The target is shikimate kinase from Bacteroidota, and the sequence shown may be a single domain of it.

Target sequence: MMNQTIYLTGYMACGKSALAKALSSSLDRTTVDLDHHVENQWERTIEEGIEQFGELEFRRIERILLRELPTENQILSTGGGTACFYGNMDWMLANGLVVYLKMSPSNLSQRIIADREAGIVRHLVDFVSDEDMTEFVAKHLFERQGFYGQAHHIIDGNLPLEEQVKALMLVLPTED

Starting minibinder: QSEYNFSDESIRWFAEKFAEELPDYDPDDPEKARKQQISFFLQAADEAFAEYVADRIIELEQQ

Backbone model:
């Protein structure tokens, strides 16, 4: 179905939001950032909510809100962990087109470090030194690969953004 | 020069993950072992990562 929602999955800092925005322009579709949507509905940051109610409550709310969003005419950028919990990957596979934006541990770590220097806080890696980042990311990504790898399509996130859009446009369903 | 520089401890961690999934791998045939390791680690990342980790596992096993 050519108008089904596109779910973008992948590790933190892999560029899901940038790809969603660029693809939105090409497809004339709205984008939704799931983490922002959760925060808006929860009226708190995810970090605040996890601190107050625990990660299980965050993941329960995330599951509910994911499945309440439209399954047509959207491009939904999921959180780094969304695909890994509560059958969310299976649900997305059944209800839309799932895309994994895959990036090497080296490039991911460089982007995480650059974001840190720009003042972006990522609680999962806050304790990790810059020098240990690639090693940490490689292990963490390896543990999650079994979920991300189930996607309908895998796009090389190491490519420039324009090339990522081009690659994804080639695999999208087309009719007429 | 590799873009990766992992500690021996982390390489052993990856070696353990590989061994858990392919318990019949033969460390005495390093060409076959390298191919199996690259195939396994490609699932998680790109070829540069997979080759680096595979070569480091073999290097540690030969010490």
């Amino acid at each position: 179905m050519m108008n089904q929602t596109i779910y973008l999955t992948g590790y933190m800092a892999c560029g899901k939001s940038a790809l969603a925005k660029a693809l939105s322009s090409s497809l004339d579709r709205t984008t939704v950032d799931l983490d922002h949507h959760v925060e808006n509905q929860w009226e708190r940051t995810i970090e605040e909510g996890i601190e107050q109610f625990g990660e299980l409550e965050f993941r329960r709310i995330e599951r509910i809100l994911l499945r309440e969003l439209p399954t047509e005419n959207q491009i939904l950028s999921t959180g780094g962990g969304t695909a890994c919990f509560y059958g969310n990957m299976d649900w997305m596979l059944a209800n839309g087109l799932v895309v994994y934006l895959k990036m090497s541990p080296s490039n991911l770590s460089q982007r995480i470090i650059a974001d840190r220097e720009a003042g972006i806080v990522r609680h999962l890696v806050d304790f990790v030194s810059d020098e240990d980042m690639t090693e940490f990311v490689a292990k963490h990504l390896f543990e999650r690969q079994g979920f991300y790898g189930q996607a309908h399509h895998i796009i090389d996130g190491n490519l420039p953004l324009e090339e990522q859009v081009k690659a994804l446009m080639l695999v999208l369903p087309t009719e007429d | 020069q590799s873009e990766y520089n992992f500690s021996d401890e982390s390489i052993r961690w990856f070696a353990e993950k590989f061994a858990e999934e392919l318990p019949d791998y033969d460390p005495d045939d390093p060409e076959k072992a390298r191919k199996q390791q690259i195939s396994f680690f490609l699932q998680a990342a790109d070829e540069a990562f997979a080759e680096y980790v595979a070569d480091r596992i073999i290097e540690l096993e030969q010490q």

All structures and binding effects here are computed rather than measured, so any of them could be mistaken.

## Variant 1: F6G/S10Q/D46S

Introduced into the starting design, F6G/S10Q/D46S produces a large loss in predicted binding. In the starting design, binder F6 sits in a loop and rests against target T134, E135 and A138. S10, in the binder's first helix, hydrogen-bonds to target E135 and K139, while loop residue D46 only grazes target S104 and N158.

The variant cannot be placed reliably on the target, so its new contacts are unknown. Glycine removes a whole aromatic ring and frees the loop to move, and glutamine may be too long for serine's hydrogen bonds. Either could contribute, but the three mutations cannot be separated. The starting design remains the incumbent, the best design so far.

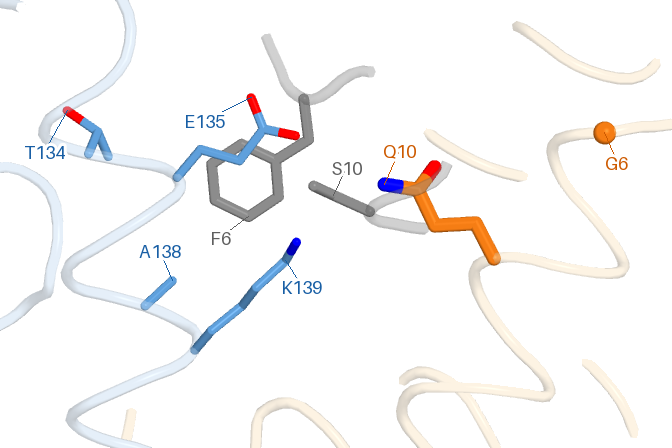
F6G and S10Q laid onto the earlier design's pose beside target T134, E135, A138 and K139, with old side chains gray, new ones orange and target residues blue. Here and below, any dashes link polar atoms that lie close in one sampled model; only those that persist from model to model count as bonds in the text.

## Variant 2: F14E

If the binder is given F14E, it will likely bind the target far worse. F14, in the first helix, lies against target A138, K139 and F142, and with glutamate here the model finds no convincing arrangement of the complex. A salt bridge to target K139 might look possible, but much of this patch is nonpolar: a methyl group, the stem of a lysine and a phenyl ring. Losing a ring that covers it, and partly burying a charge instead, probably explains the result. F14 stays.

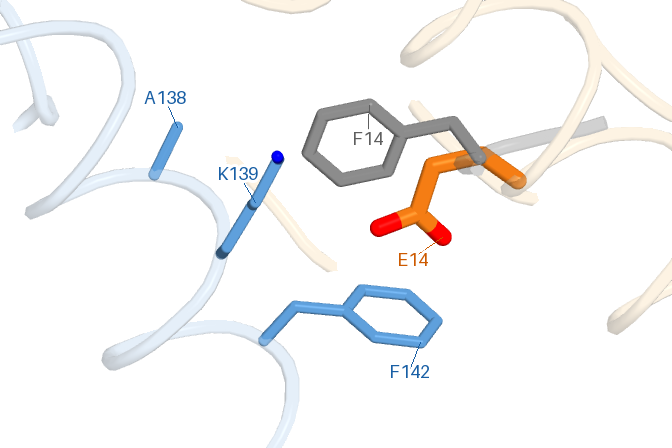
F14E laid onto the earlier design's pose, with target A138, K139 and F142.

## Variant 3: L42Q

For L42Q, the predicted verdict is neutral. L42, in the binder's second helix, makes a backbone hydrogen bond to target K102, and Q42 makes the same one. Because that bond uses the binder's main chain, it can plausibly survive a switch from a greasy side chain to a polar one. The mutation is not carried forward.

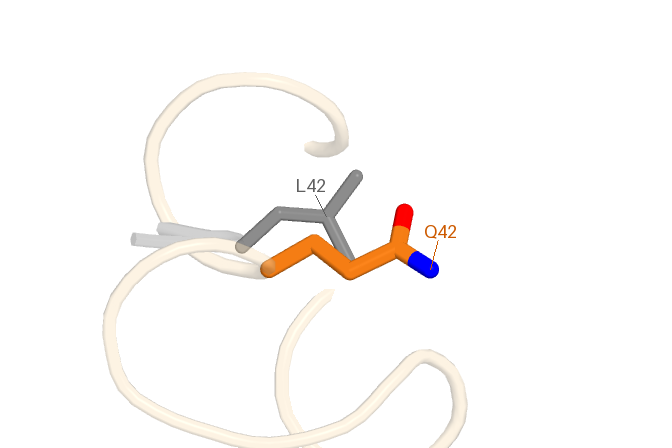
L42Q, with no target residue close enough to be drawn.

## Variant 4: S10T

Applied to the incumbent, S10T favors binding in the prediction. Binder S10 hydrogen-bonds to both target E135 and K139. T10 keeps the bond to E135 and still sits against that residue, but trades the bond to K139 for packing against it. Threonine retains a hydroxyl and adds a methyl group, so a likely explanation is that it serves the carboxylate of E135 while fitting more snugly against the lysine's hydrocarbon stem. This variant becomes the incumbent.

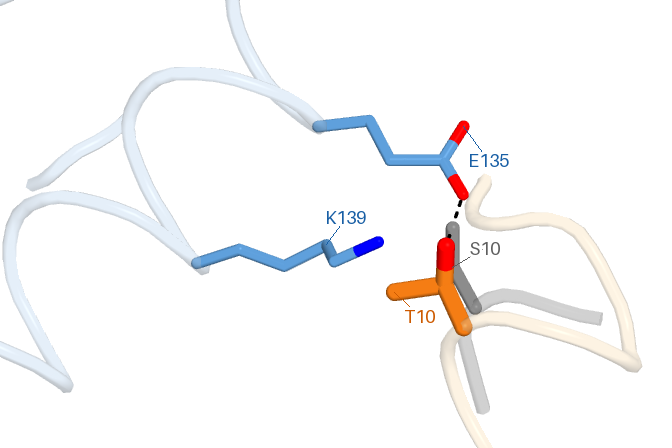
S10T beside target E135 and K139.

## Variant 5: F6L/F41N/L42I

The change is F6L/F41N/L42I, and the binder's modelled hold on the target becomes much looser. In the incumbent, binder F6 covers target T134, E135 and A138, F41 in the second helix leans on target F142, and the L42 backbone bonds to target K102. The variant has no dependable binding geometry.

Two aromatic rings disappear together, one for a smaller aliphatic group and one for a polar amide. Isoleucine also puts a branch next to the backbone at position 42. Lost nonpolar packing is a reasonable suspect, though no single mutation can be blamed. None is kept.

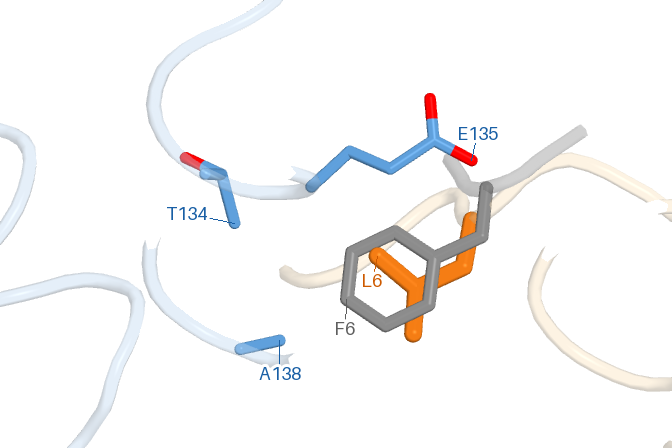
F6L with target T134, E135 and A138.

## Variant 6: E3P/L42K

In our calculations, E3P/L42K is predicted to strengthen binding. E3, in the binder's N-terminal loop, both touches and hydrogen-bonds to target S106 in the incumbent, whereas P3 only touches it. At position 42, the backbone bond to target K102 gives way to a faint contact.

These contacts do not explain the gain, since hydrogen bonds are lost and none added. Proline might stiffen the loop in a useful shape, but neither mutation is tested alone. Both join S10T in the new incumbent.

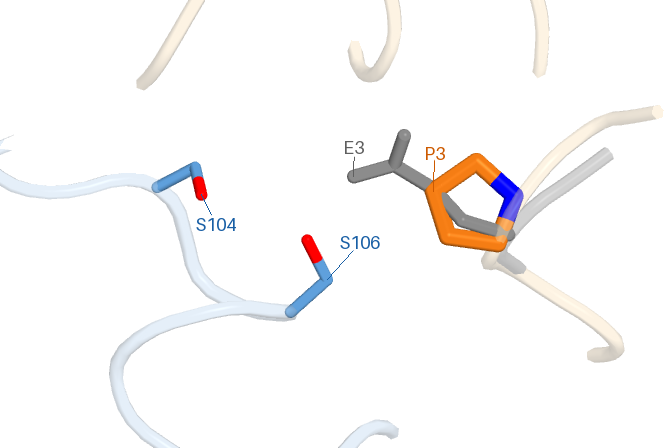
E3P near target S104 and S106.

## Variant 7: W13F/A44N

Introducing W13F/A44N into the incumbent produces a large drop in predicted binding. W13, in the binder's first helix, spans target K139, F142 and E143. The smaller F13 still meets K139 and F142 but no longer reaches E143. In the second helix, A44 nestles against target F142 and Q145, and N44 touches the same pair.

The shorter reach at position 13 may matter, and so may a bulkier, polar group next to the target's phenyl ring at position 44. Their shares of the loss are unknown, and the incumbent is unchanged.

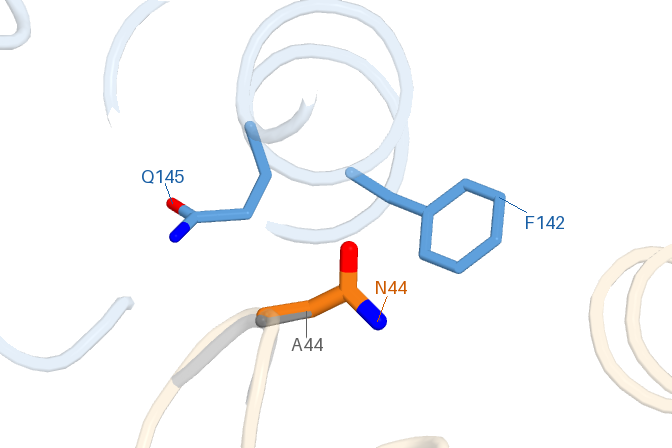
A44N beside target F142 and Q145.

## Variant 8: F41Y

Given F41Y, the binder will likely bind the target much less well. Both F41 and Y41 lie against target F142, so the contacts alone do not account for the loss. The only chemical difference is a hydroxyl at the tip of the ring, which may lack room or a hydrogen-bonding partner, either at the interface or within the binder. Even a conservative aromatic swap can be costly in the model, and F41 is retained.

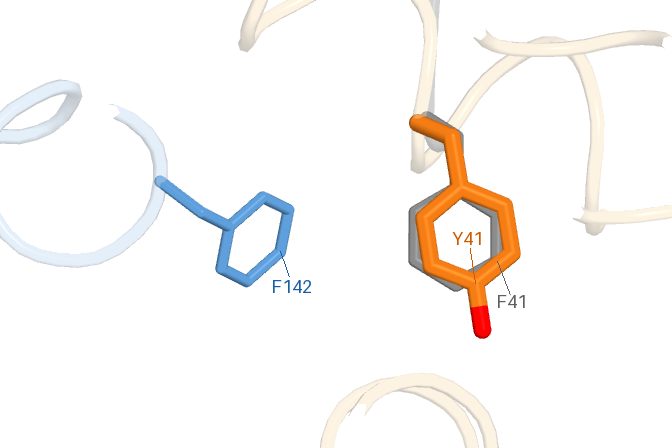
F41Y next to target F142.

## Variant 9: F14I

For F14I, the computed verdict is a large loss. Binder F14 touches target A138, K139 and F142, but I14 touches only F142. Isoleucine is hydrophobic, yet it is shorter than phenylalanine and has no flat face. Together with F14E, this suggests that the position needs the size and shape of the ring as well as its nonpolar character. The incumbent keeps F14.

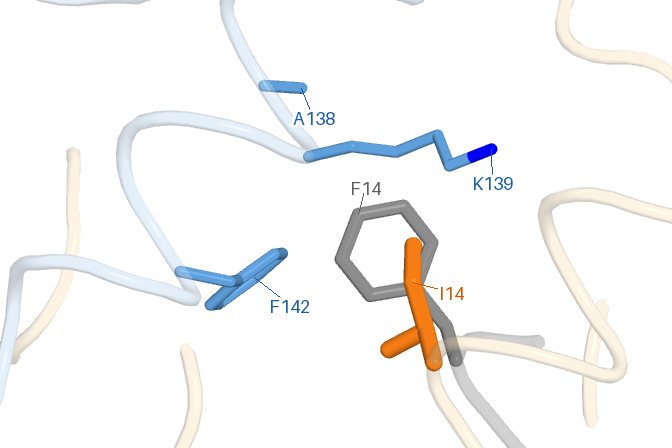
F14I with target A138, K139 and F142.

## Variant 10: T10V/W13K/D46E

Applied to the incumbent, T10V/W13K/D46E strongly disfavors predicted binding. Beforehand, binder T10 hydrogen-bonds to target E135, W13 lies across target K139, F142 and E143, and D46 just brushes target S104. Afterwards, the model cannot settle on a trustworthy complex.

Valine has roughly threonine's shape but no hydroxyl to offer E135. Lysine replaces a broad ring with a flexible, charged chain, and glutamate lengthens a side chain at the margin of the site. The first two look more disruptive, although this variant cannot establish that. All three are dropped.

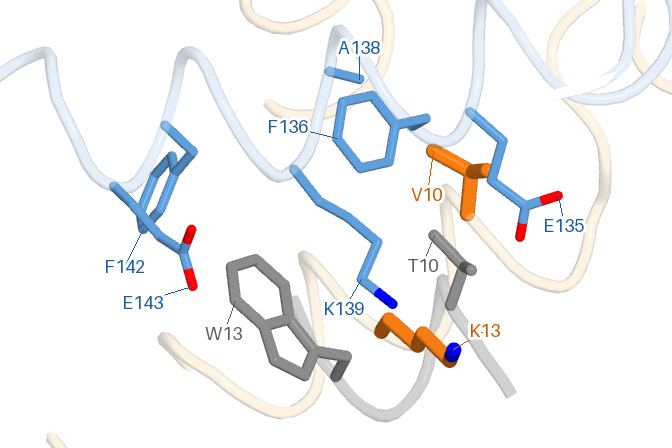
W13K and T10V laid onto the earlier design's pose, with target residues including E135, K139, F142 and E143.

## Variant 11: P3L/T10A/F14L

With the change P3L/T10A/F14L, the binder's predicted grip on the target is far looser. Contact thins at all three binder positions. L3 hardly reaches target S106, on which P3 rests. A10 still touches target E135 but loses threonine's hydrogen bond to it, along with the contact to target K139. L14 keeps target F142 and gives up A138 and K139.

Leucine at position 14 thus shows the same gap as isoleucine, which is consistent with a need for the ring, though the other two mutations may add to the loss. The incumbent stands.

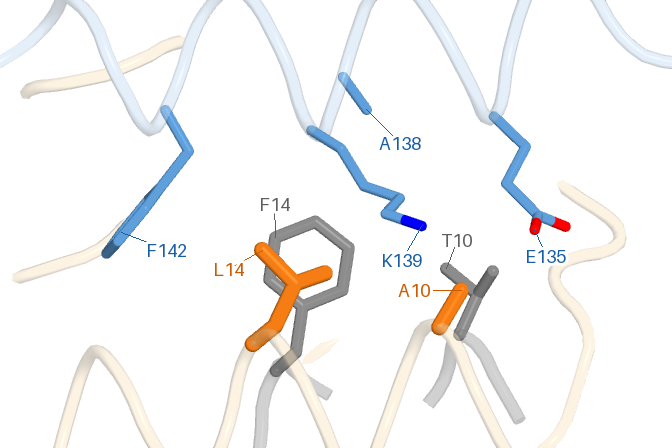
T10A and F14L beside target E135, A138, K139 and F142.

## Variant 12: W13K

In the calculations, W13K alone is predicted to weaken binding greatly. Where binder W13 covers target K139, F142 and E143, K13 makes no lasting contact with the target. Lysine could in principle pair with target E143, but no such pair persists, and target K139 carries a like charge nearby. The broad, rigid surface of the indole is probably what this patch favors. This mutation could by itself account for much of the loss in variant 10. W13 stays.

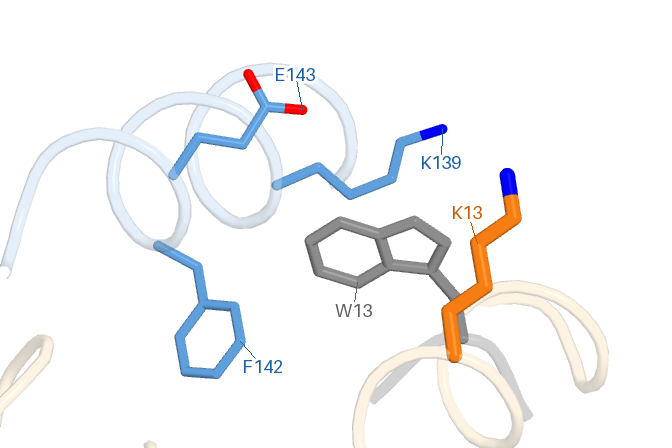
W13K with target K139, F142 and E143.

## Variant 13: W13V/F14Q

Placed in the incumbent, W13V/F14Q produces a steep fall in predicted binding. The two neighboring binder rings together cover target A138, K139, F142 and E143, and without them no credible bound structure emerges. Valine is probably too short to stand in for tryptophan, and glutamine brings a polar amide to a largely nonpolar contact. The result agrees with the single mutations at both positions, without showing which matters more here. Neither is adopted.

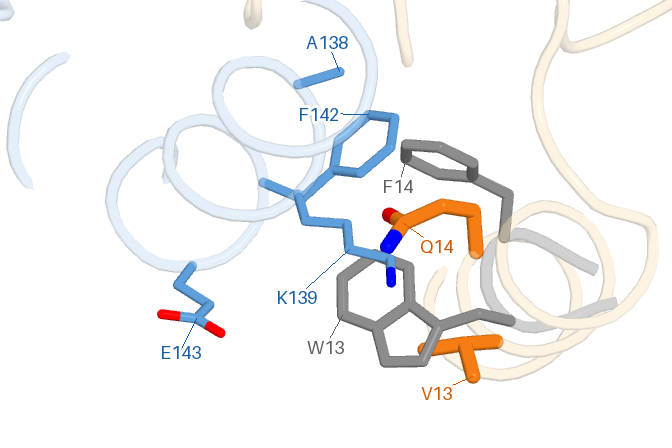
F14Q and W13V near target A138, K139, F142 and E143.

## Variant 14: F40Y/A45N/F49L

If the binder carries F40Y/A45N/F49L, it is expected to bind far more weakly. In the second helix, Y40 keeps the contact F40 has with target F142 and adds target Q145. In the following loop, N45 retains alanine's backbone bond to target K102 and leaves target P105, instead touching target L141 and hydrogen-bonding to Q145. In the third helix, L49 meets target P105 and A138 just as F49 does.

The effects spread beyond the mutated sites. Binder F18 gains contact with target F142, and binder A44 gains a backbone bond to target Y100. However, A44 loses its contact with F142, and binder Q43 loses its backbone bonds to target K102 and Q145. The end of the second helix appears to sit differently, and the new contacts seem not to compensate. The incumbent is retained.

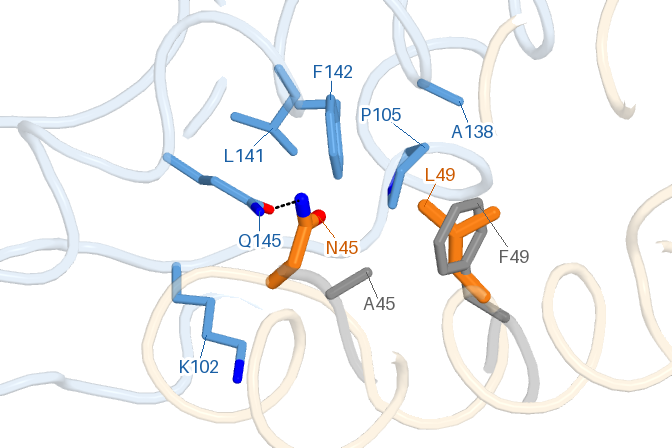
A45N and F49L among target K102, P105, A138, L141, F142 and Q145.

## Variant 15: L22N/Q37M/E61Q

For L22N/Q37M/E61Q, the predicted verdict is a gain. Binder position 22 lies in a loop, 37 in the second helix and 61 in the third, and none makes steady contact with the target before or after mutation. The contacts therefore offer no explanation. An indirect effect on the binder's fold or overall charge is possible, but cannot be assigned to any one mutation. All three are carried into the new incumbent.

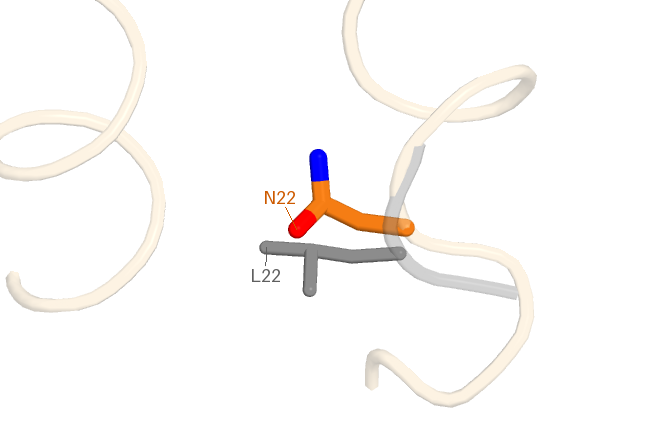
L22N, with no target residue near enough to be drawn.

## Variant 16: Y4F/W13V/Q43E

Applied to the incumbent, Y4F/W13V/Q43E heavily disfavors binding in the model. Y4, in the binder's N-terminal loop, touches target P105, S106 and T134, while F4 keeps only T134. V13 holds none of tryptophan's contacts with target K139, F142 and E143. E43, in the second helix, preserves the backbone bonds that Q43 makes to target K102 and Q145. Binder F49, though unmutated, also loses contact with target P105.

The loss probably reflects thinner coverage of two patches, around target P105 and F142, although the mutations are not isolated. None is carried forward.

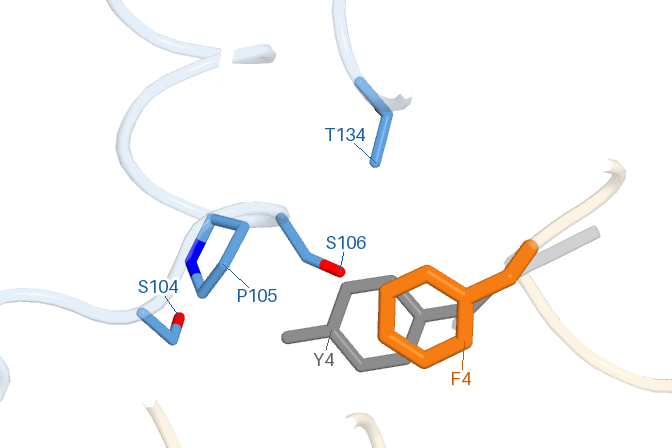
Y4F beside target S104, P105, S106 and T134.

## The resulting design

The best design overall is variant 15, which carries E3P/S10T/L22N/Q37M/L42K/E61Q relative to the start. It is predicted to bind far better than the starting design, and its interface is modelled with confidence.

Final sequence: QSPYNFSDETIRWFAEKFAEENPDYDPDDPEKARKQMISFFKQAADEAFAEYVADRIIELQQQ

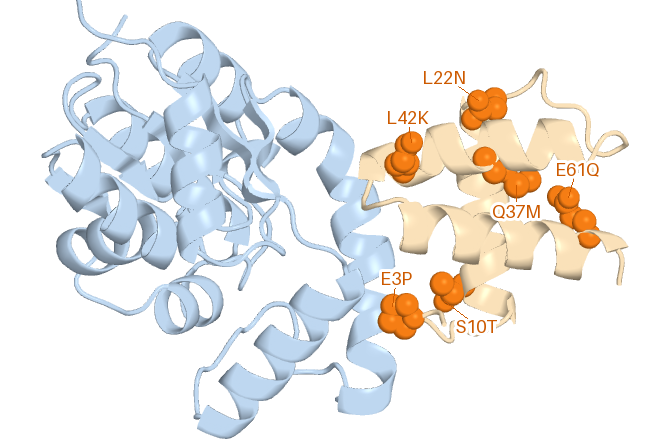
The whole final complex, with the target pale blue, the binder pale orange and side chains that differ from the start as orange spheres.

## What the predictions favor

The predictions favor a binder that surrounds target F142 with mostly nonpolar groups, supplied here by W13, F14, K17, F40, F41 and A44. Single mutations give the firmest evidence. They favor tryptophan over lysine at position 13, phenylalanine over glutamate or isoleucine at 14, and phenylalanine over tyrosine at 41. Beside this cluster, position 10 does best with threonine, which offers a hydroxyl to target E135 and packs against target K139. Binder S7 also hydrogen-bonds to E135.

Binder Y4, F6 and F49 extend the aromatic coverage over target P105, S106, T134, E135 and A138, with P3 resting on S106. Keeping these residues, and the small alanines at 44 and 45, is the cautious choice, though they are changed only in combinations.

Binder K42, Q43 and A45 make backbone hydrogen bonds to target K102 in the final model, and Q43 makes another to target Q145. Main-chain placement probably matters most in this stretch, where position 42 accepts leucine, glutamine or lysine.

The changes to avoid, according to the predictions, are shrinking the rings at 13 and 14, putting charges in their place, and adding a hydroxyl at 41. Combinations that shift the end of the second helix also warrant caution, even when they create new contacts.